Scientist: The target is cystatin-B, a small inhibitor of cysteine proteases, and the binder is a helical minibinder of 74 residues.

The target sequence is: MATLCGGTSPSKDADEKIQKICDSVKHHAEAKSGKNFEIFKAVSYTSQVVAGTNYFVKVHTGGDEHIHLRIHVKLGGEIELAAIQHPKSAQDPIAYF

The starting binder is: QTEFERRVRRQYDLYVEEFREPEGDYVDYLLRRGASPEQAIREVIRNSRRQGASEFELAIADLMLRKVIRELLQ

Predicted starting complex, target first:
Amino acid sequence: MATLCGGTSPSKDADEKIQKICDSVKHHAEAKSGKNFEIFKAVSYTSQVVAGTNYFVKVHTGGDEHIHLRIHVKLGGEIELAAIQHPKSAQDPIAYF
Amino acid sequence: QTEFERRVRRQYDLYVEEFREPEGDYVDYLLRRGASPEQAIREVIRNSRRQGASEFELAIADLMLRKVIRELLQ
């Protein structure tokens, strides 16, 4: 039996829904990283259902730089940037953190 | 029955009406990896509690998960 601890769905290409979620937290991501992102393109994500949904998103921020975001979309629809990992590369797999 | 249960059902009904349901893909993923429906529910509840979900939120999540699983097995 496979472990379920800390598991997330398989990675999928980002779509418009994920980009909109990322856009809603862009300013918080800029504040936390100390950068202004000219490019903020969601590339791929995984998810985990937790009273709402946690999204773990790989975002391209220009050149070879990426960041990974953990975004919690609450049951009531509120969107929260829960964590950020930076800098990241295109080769760093998006995963649970 | 209890006031807590009545509040949970009321909020759950509102969320269902607004289409605020967990993604079926994650639950389907757990089932495909060999989890039973009850194991999948326990995993989501455990992770939700670790993230700080209240007992109210956990009760709503439980109802939503059971609905999603029923639909997937239909």

Where do they meet?

Colleague: The site spans the target's N-terminal stretch, the strand and loop around V49, V50 and A51, and a second loop at L75 and G76. Target K12 and K17 add positive charge. Every structure and binding change I describe is a computational prediction, not an observation. Each design is built on the incumbent, the best so far, and compared with it.

Scientist: Binder Q39, in helix 3, only grazes target L4. Does binding survive Q39Y intact?

Colleague: No, it is predicted to weaken greatly, and no reliable binding arrangement emerges. The aromatic ring may crowd the target's N-terminus, though so faint an original contact explains little.

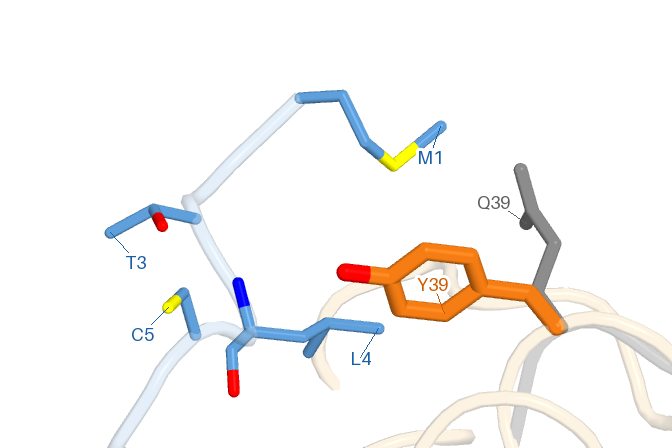
Q39Y is overlaid on the earlier pose near target T3, L4 and C5, with the old side chain gray, the new one orange and target residues blue. Here and below, any dashes link polar atoms that lie close in one sampled model; some don't hold up in repeat predictions, and the text doesn't count them.

Scientist: Binder Y29, in helix 2, rests on target T8, S9 and P10. Is the interaction likely to be reinforced by Y29M?

Colleague: Yes, likely much reinforced, making this the incumbent. M29 keeps only the T8 contact. Binder V44 takes over from Q51 against target V50, and Q51 gains a hydrogen bond to target R70. A flexible side chain may let the helices settle better than a rigid ring does.

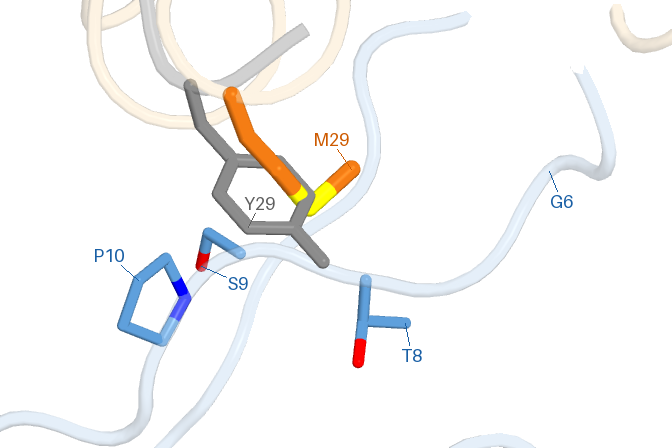
Y29M is shown beside target T8, S9 and P10.

Scientist: Binder Y15, in helix 1, lies against target L75 and G76, and binder M29 against target T8. Characterise the binding outcome of Y15M+M29S.

Colleague: Severely impaired binding is predicted. M15 retains only L75, and S29 hardly reaches T8. Binder R20 loses its hydrogen bond to target G76, and binder E23 its salt bridge to target K17. Reduced packing at either mutated position could be responsible.

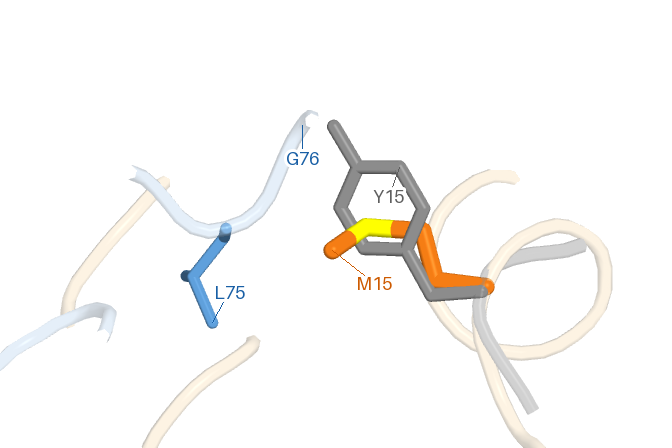
Y15M is shown beside target L75 and G76.

Scientist: Binder A35, in a loop, and Q39 both brush target L4. Does binding survive A35R+Q39F intact?

Colleague: No, predicted binding falls sharply, and the binder cannot be placed reliably. This fits the idea that a ring at position 39 is unwelcome, although the larger, charged R35 could also contribute.

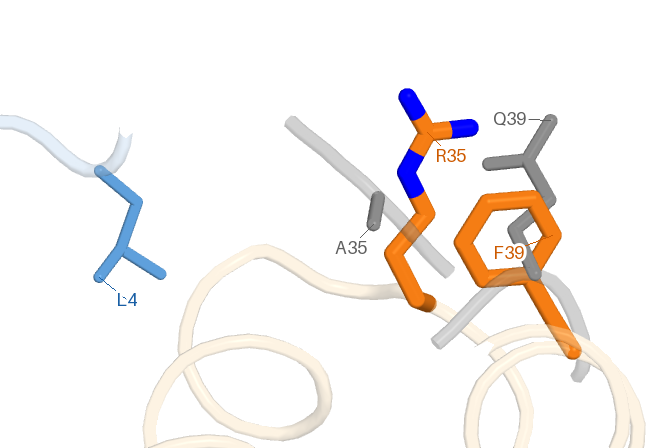
A35R+Q39F is shown near target L4.

Scientist: Binder loop residue R20 hydrogen-bonds to the backbone of target G76, while Y26 in helix 2 covers target T8, Q48 and V49. Is R20G+Y26D likely to reinforce the interaction?

Colleague: No, it is likely undermined. The binder shifts, G20 has no lasting contact, and binder P22 and M29 lose packing. D26 makes hydrogen bonds involving backbone atoms with target S47, V49 and Y96, and lies against Q48. Glycine may loosen the loop enough to outweigh those bonds, but the two effects are not separated.

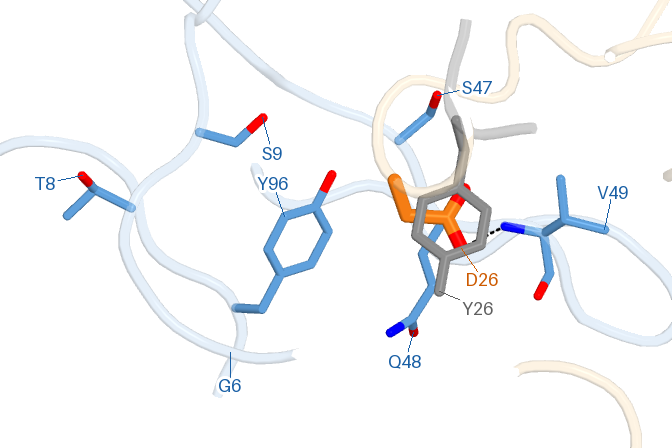
Y26D is shown among target T8, S47, Q48, V49 and Y96.

Scientist: Binder V27, in helix 2, is just within reach of target V49. Characterise the binding outcome of V27T.

Colleague: Impaired binding, by prediction. T27 has no persistent contact, and the binder moves. Its E23 and D25 gain hydrogen bonds to target S47, while its R20, P22 and Y26 lose contacts. Threonine is about valine's size, so the likely difficulty is a hydroxyl in a nonpolar spot.

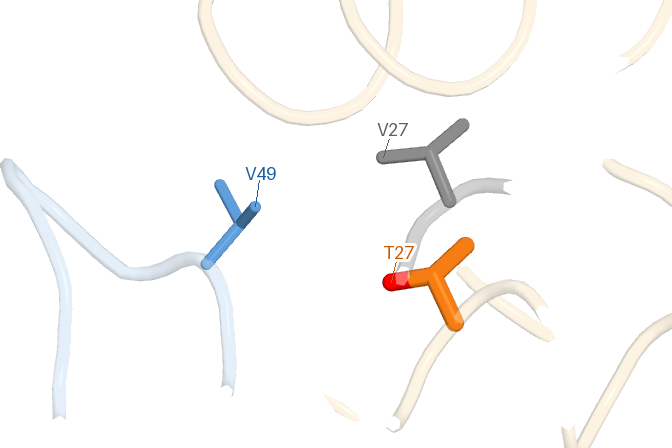
V27T is shown beside target V49.

Scientist: Binder Y26 covers target T8, Q48 and V49. Binder S48, in helix 3, nestles against target V50 and A51, hydrogen-bonding to the A51 backbone. Does binding survive Y26S+S48L intact?

Colleague: No, it is expected to weaken greatly, with no dependable pose. Leucine cannot make serine's side-chain hydrogen bond and may crowd the target loop, though removing the Y26 ring could also matter.

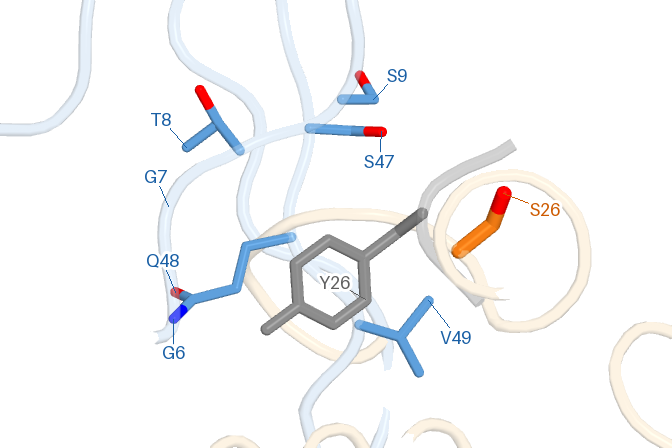
Y26S is overlaid on the earlier pose near target T8, Q48 and V49.

Scientist: Binder R33, in helix 2, skims target C5 and G6. Is the interaction likely to be reinforced by R33M?

Colleague: No, likely badly undermined. M33 holds no regular contact, and binder Q51 loses its hydrogen bond to target R70. Those modest changes don't explain so large an effect.

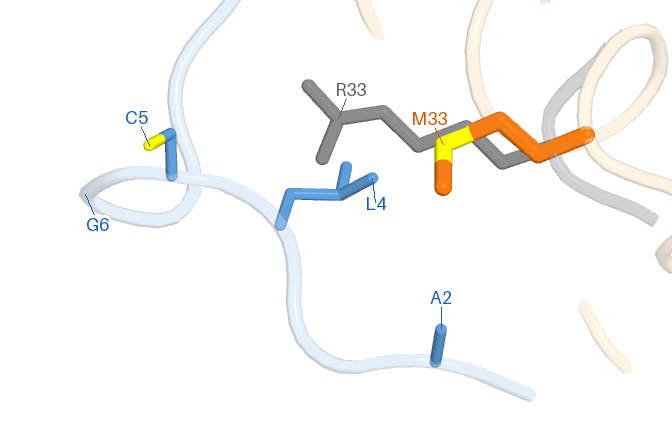
R33M is shown near target A2, L4, C5 and G6.

Scientist: Binder Y26 still covers target T8, Q48 and V49, and L65 in helix 4 lightly touches that same valine. Characterise the binding outcome of Y26D+L65A.

Colleague: Improved binding is predicted, so this becomes the incumbent. In a shifted pose, D26 pairs backbone to backbone with target S47, hydrogen-bonds to the V49 backbone and to Y96, and rests against Q48 and Y96. A65 remains marginal. Binder E23 engages target Y55, while binder R20 lets go of target G76, so that bond appears dispensable. A small polar residue plausibly suits the strand's exposed backbone, and alanine may allow the shift, but neither mutation is tested alone.

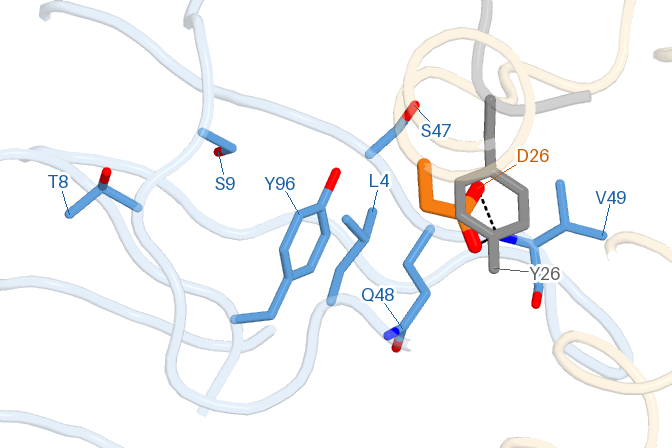
Y26D is shown among target S47, Q48, V49 and Y96.

Scientist: In binder helix 3, V44 sits against target V49, and Q51 hydrogen-bonds to target N54. Does binding survive V44Y+Q51T intact?

Colleague: No, modelled binding weakens drastically, leaving no trustworthy pose. Tyrosine may be too large for the space beside V49, threonine too short to reach N54, or both.

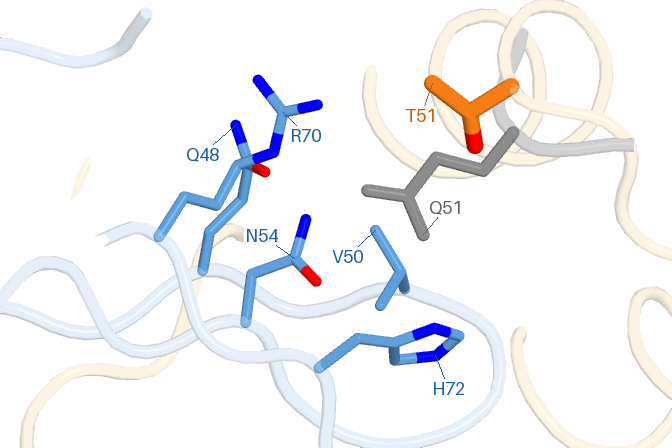
Q51T is overlaid on the earlier pose near target V50, N54, R70 and H72.

Scientist: In binder helix 4, E57 leans on target A51 and L75, while I69 has no consistent partner on the target. Is E57D+I69L likely to reinforce the interaction?

Colleague: No, it is likely left about as is, and the incumbent stays. D57 keeps both contacts and L69 makes none that last. These conservative mutations seem to preserve the relevant chemistry.

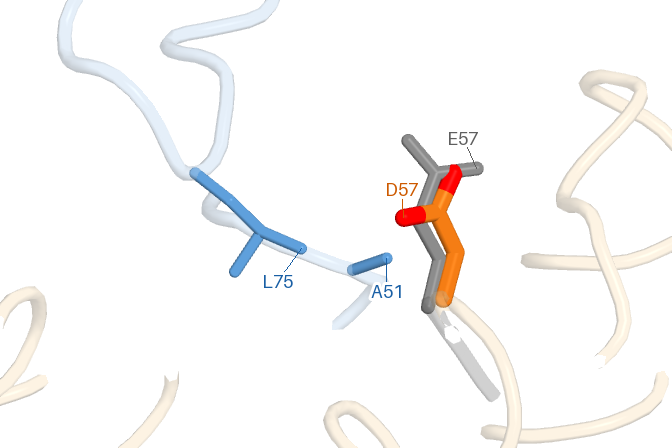
E57D is shown beside target A51 and L75.

Scientist: Binder R50, in helix 3, makes no sustained target contact. Characterise the binding outcome of R50L.

Colleague: Essentially unchanged binding is predicted, and the mutation is not kept. L50 doesn't engage the target either, which probably explains why removing the charge matters so little.

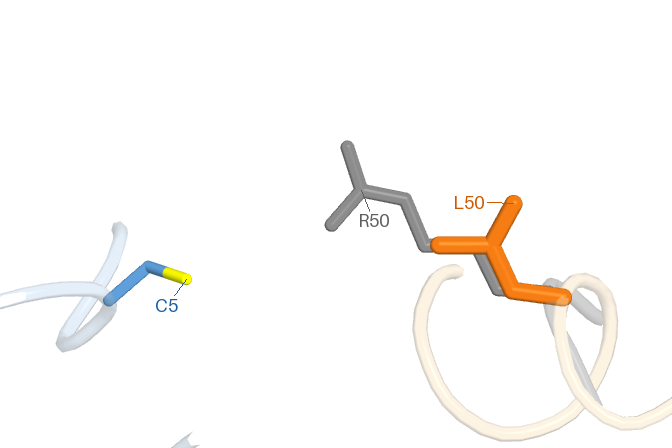
R50L is shown with target C5.

Scientist: Binder loop residue G24 grazes target S47 and V49. Does binding survive G24Y intact?

Colleague: No, computed binding weakens greatly. Y24 still only grazes them, while binder Y15, E23 and D26 lose hydrogen bonds to target T53, Y55 and Y96, respectively. Glycine may permit a backbone turn that positions its neighbours and that tyrosine adopts poorly.

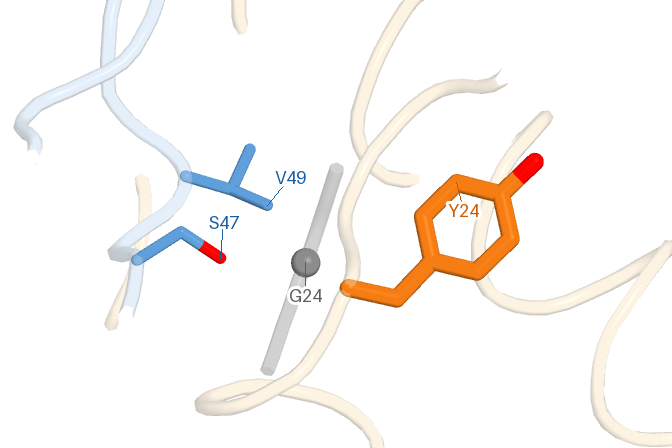
G24Y is shown beside target S47 and V49.

Scientist: Binder Q11, in helix 1, scarcely meets target L75. Binder E23 forms salt bridges with target K12 and K17 and hydrogen bonds with Y45 and Y55. Is Q11K+E23D likely to reinforce the interaction?

Colleague: No, it is likely left much as is, so the incumbent stands. K11 settles against L75, and D23 keeps the lysines and Y55 but loses Y45. Binder R46 gains a hydrogen bond to target T3, while binder Y15 and S48 lose theirs. The retained negative charge may be sufficient, or gains and losses may cancel.

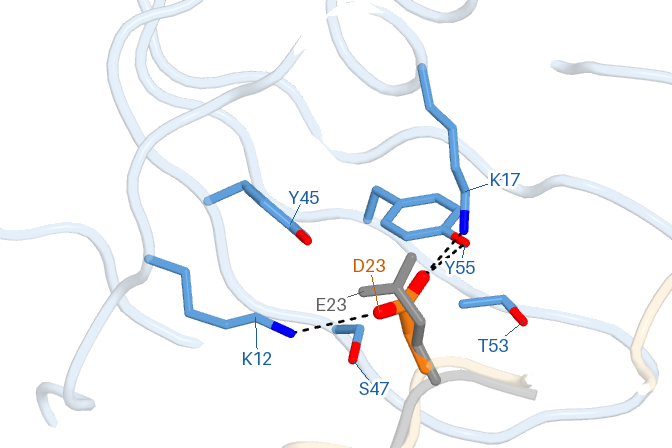
E23D is shown among target K12, K17, Y45 and Y55.

Scientist: Binder L30, in helix 2, lies along target A2, T3 and L4, and binder A65 brushes target V49. Characterise the binding outcome of L30Q+A65M.

Colleague: Strongly impaired binding is expected. Q30 disengages from the target, and M65 takes over the V49 contact from binder M64. A polar amide probably replaces leucine's hydrophobic surface poorly, though added bulk at 65 may also disturb the fit.

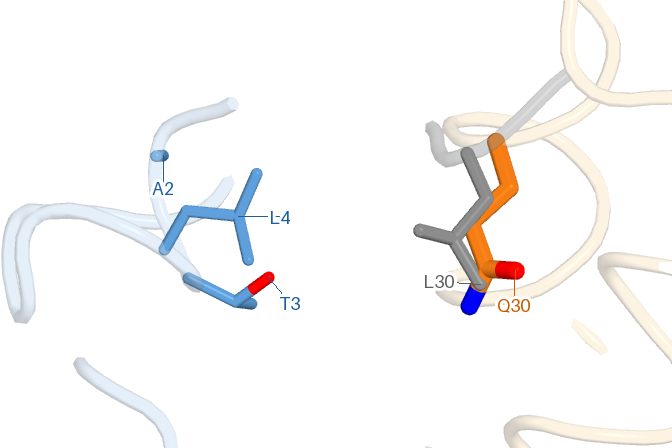
L30Q is shown beside target A2, T3 and L4.

Scientist: Binder L30 has those same N-terminal contacts, and binder S48 hydrogen-bonds to the backbone of target A51. Does binding survive L30V+S48W intact?

Colleague: No, it is predicted to weaken severely, with no credible placement on the target. As with S48L, crowding of the target loop is plausible, but both designs carry a second mutation. Here valine may also fall short of the N-terminus.

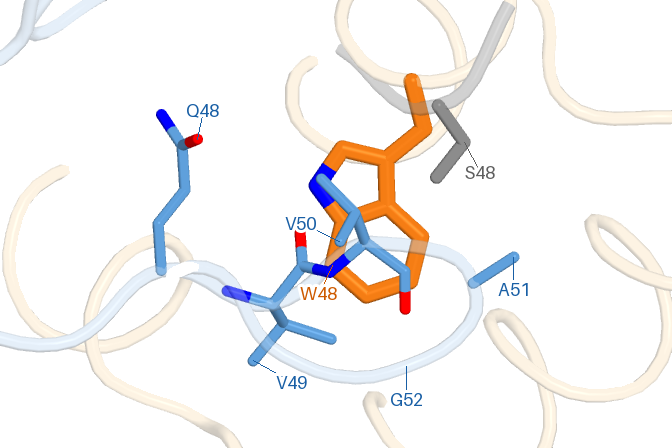
S48W is overlaid on the earlier pose near target V49, V50, A51 and G52.

Scientist: Binder Y15 contacts target G52 and L75 and hydrogen-bonds to T53. Binder D25, in helix 2, has a salt bridge to target K12 and hydrogen bonds with S47. Is Y15F+D25L likely to reinforce the interaction?

Colleague: No, it is likely heavily undermined. F15 keeps only L75, and L25 trades its polar partners for target V49. Binder E23 also loses target K17 and Y55. I suspect the missing aspartate, since the T53 bond disappears in Q11K+E23D with little net effect, but this pair cannot settle it.

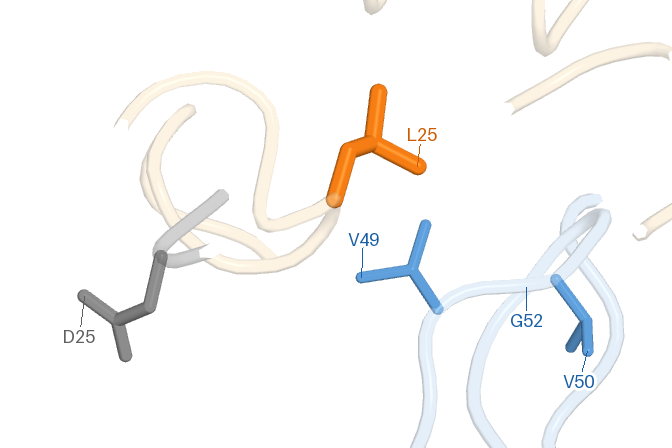
D25L is shown near target V49, V50 and G52, with the old binder overlaid on the new pose.

Scientist: Binder M29 now touches target L4, S9 and P10, and binder E57 touches target A51 and L75. Characterise the binding outcome of M29V+E57D.

Colleague: Roughly unchanged binding, as modelled, and the incumbent remains. V29 keeps L4 and P10, D57 keeps A51, and binder F19 gains target G52 and L75, although binder Y15 and S48 lose hydrogen bonds. A smaller nonpolar side chain seems adequate at 29.

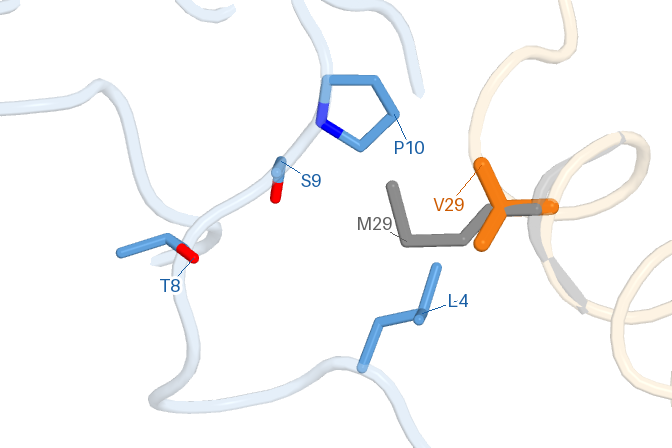
M29V is shown beside target L4, T8, S9 and P10.

Scientist: In binder helix 4, I60 rests on target L75, while E71 has no stable target contact. Does binding survive I60V+E71R intact?

Colleague: Yes, and it is predicted to improve, giving a new incumbent. V60 keeps L75, and R71 stays unengaged. Binder Q11 and Y15 gain packing against target L75 and V73, respectively, and the backbone of binder F19 hydrogen-bonds to target K17. Binder E57 and M64 lose some packing. Valine may let helix 1 settle closer, but the charge reversal could also act indirectly.

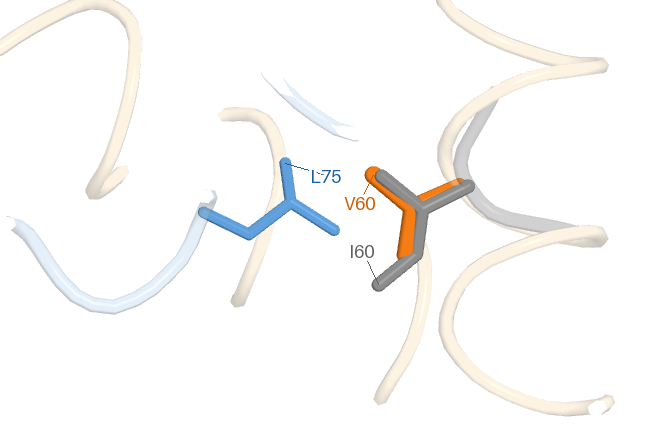
I60V is shown beside target L75.

Scientist: Which design comes out best overall?

Colleague: That last one, carrying Y26D+Y29M+I60V+L65A+E71R. Its predicted binding is far better than the starting binder's, and its interface is modelled with confidence.

Its sequence is: QTEFERRVRRQYDLYVEEFREPEGDDVDMLLRRGASPEQAIREVIRNSRRQGASEFELAVADLMARKVIRRLLQ

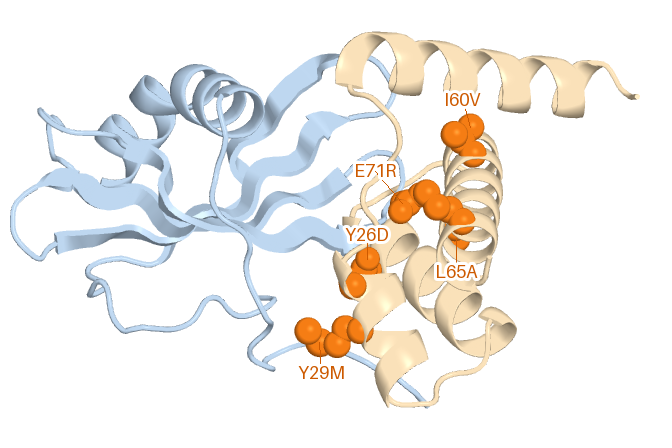
The whole final complex shows the target in pale blue and the binder in pale orange, with side chains that differ from the start as orange spheres.

Scientist: What does this target want from a binder?

Colleague: The predictions favor an acidic patch where the binder's loop enters helix 2. An acid at 23 and aspartate at 25 face target K12, while binder D25 and D26 hydrogen-bond along the target strand from S47 to V49. Glycine at 24 appears to support that geometry.

Around this patch, they favor moderately sized nonpolar side chains: methionine or valine at 29 and leucine at 30 against the target's N-terminal stretch, and valines at 27 and 44 against target V49. Binder Y15 and V60 meet target L75. Binder S48 offers a small hydrogen-bonding group to target A51, and binder Q51 reaches target N54 and H72. Binder positions 50, 57 and 69 tolerate the substitutions tried.

In the binder, the predictions argue against rings at 24, 29 and 39, a hydroxyl at 27, and methionine in place of R33. Less certainly, because the evidence comes from paired mutations, they also disfavor bulk at 44 or 48, polar residues at 29 or 30, and losing the acid at 25.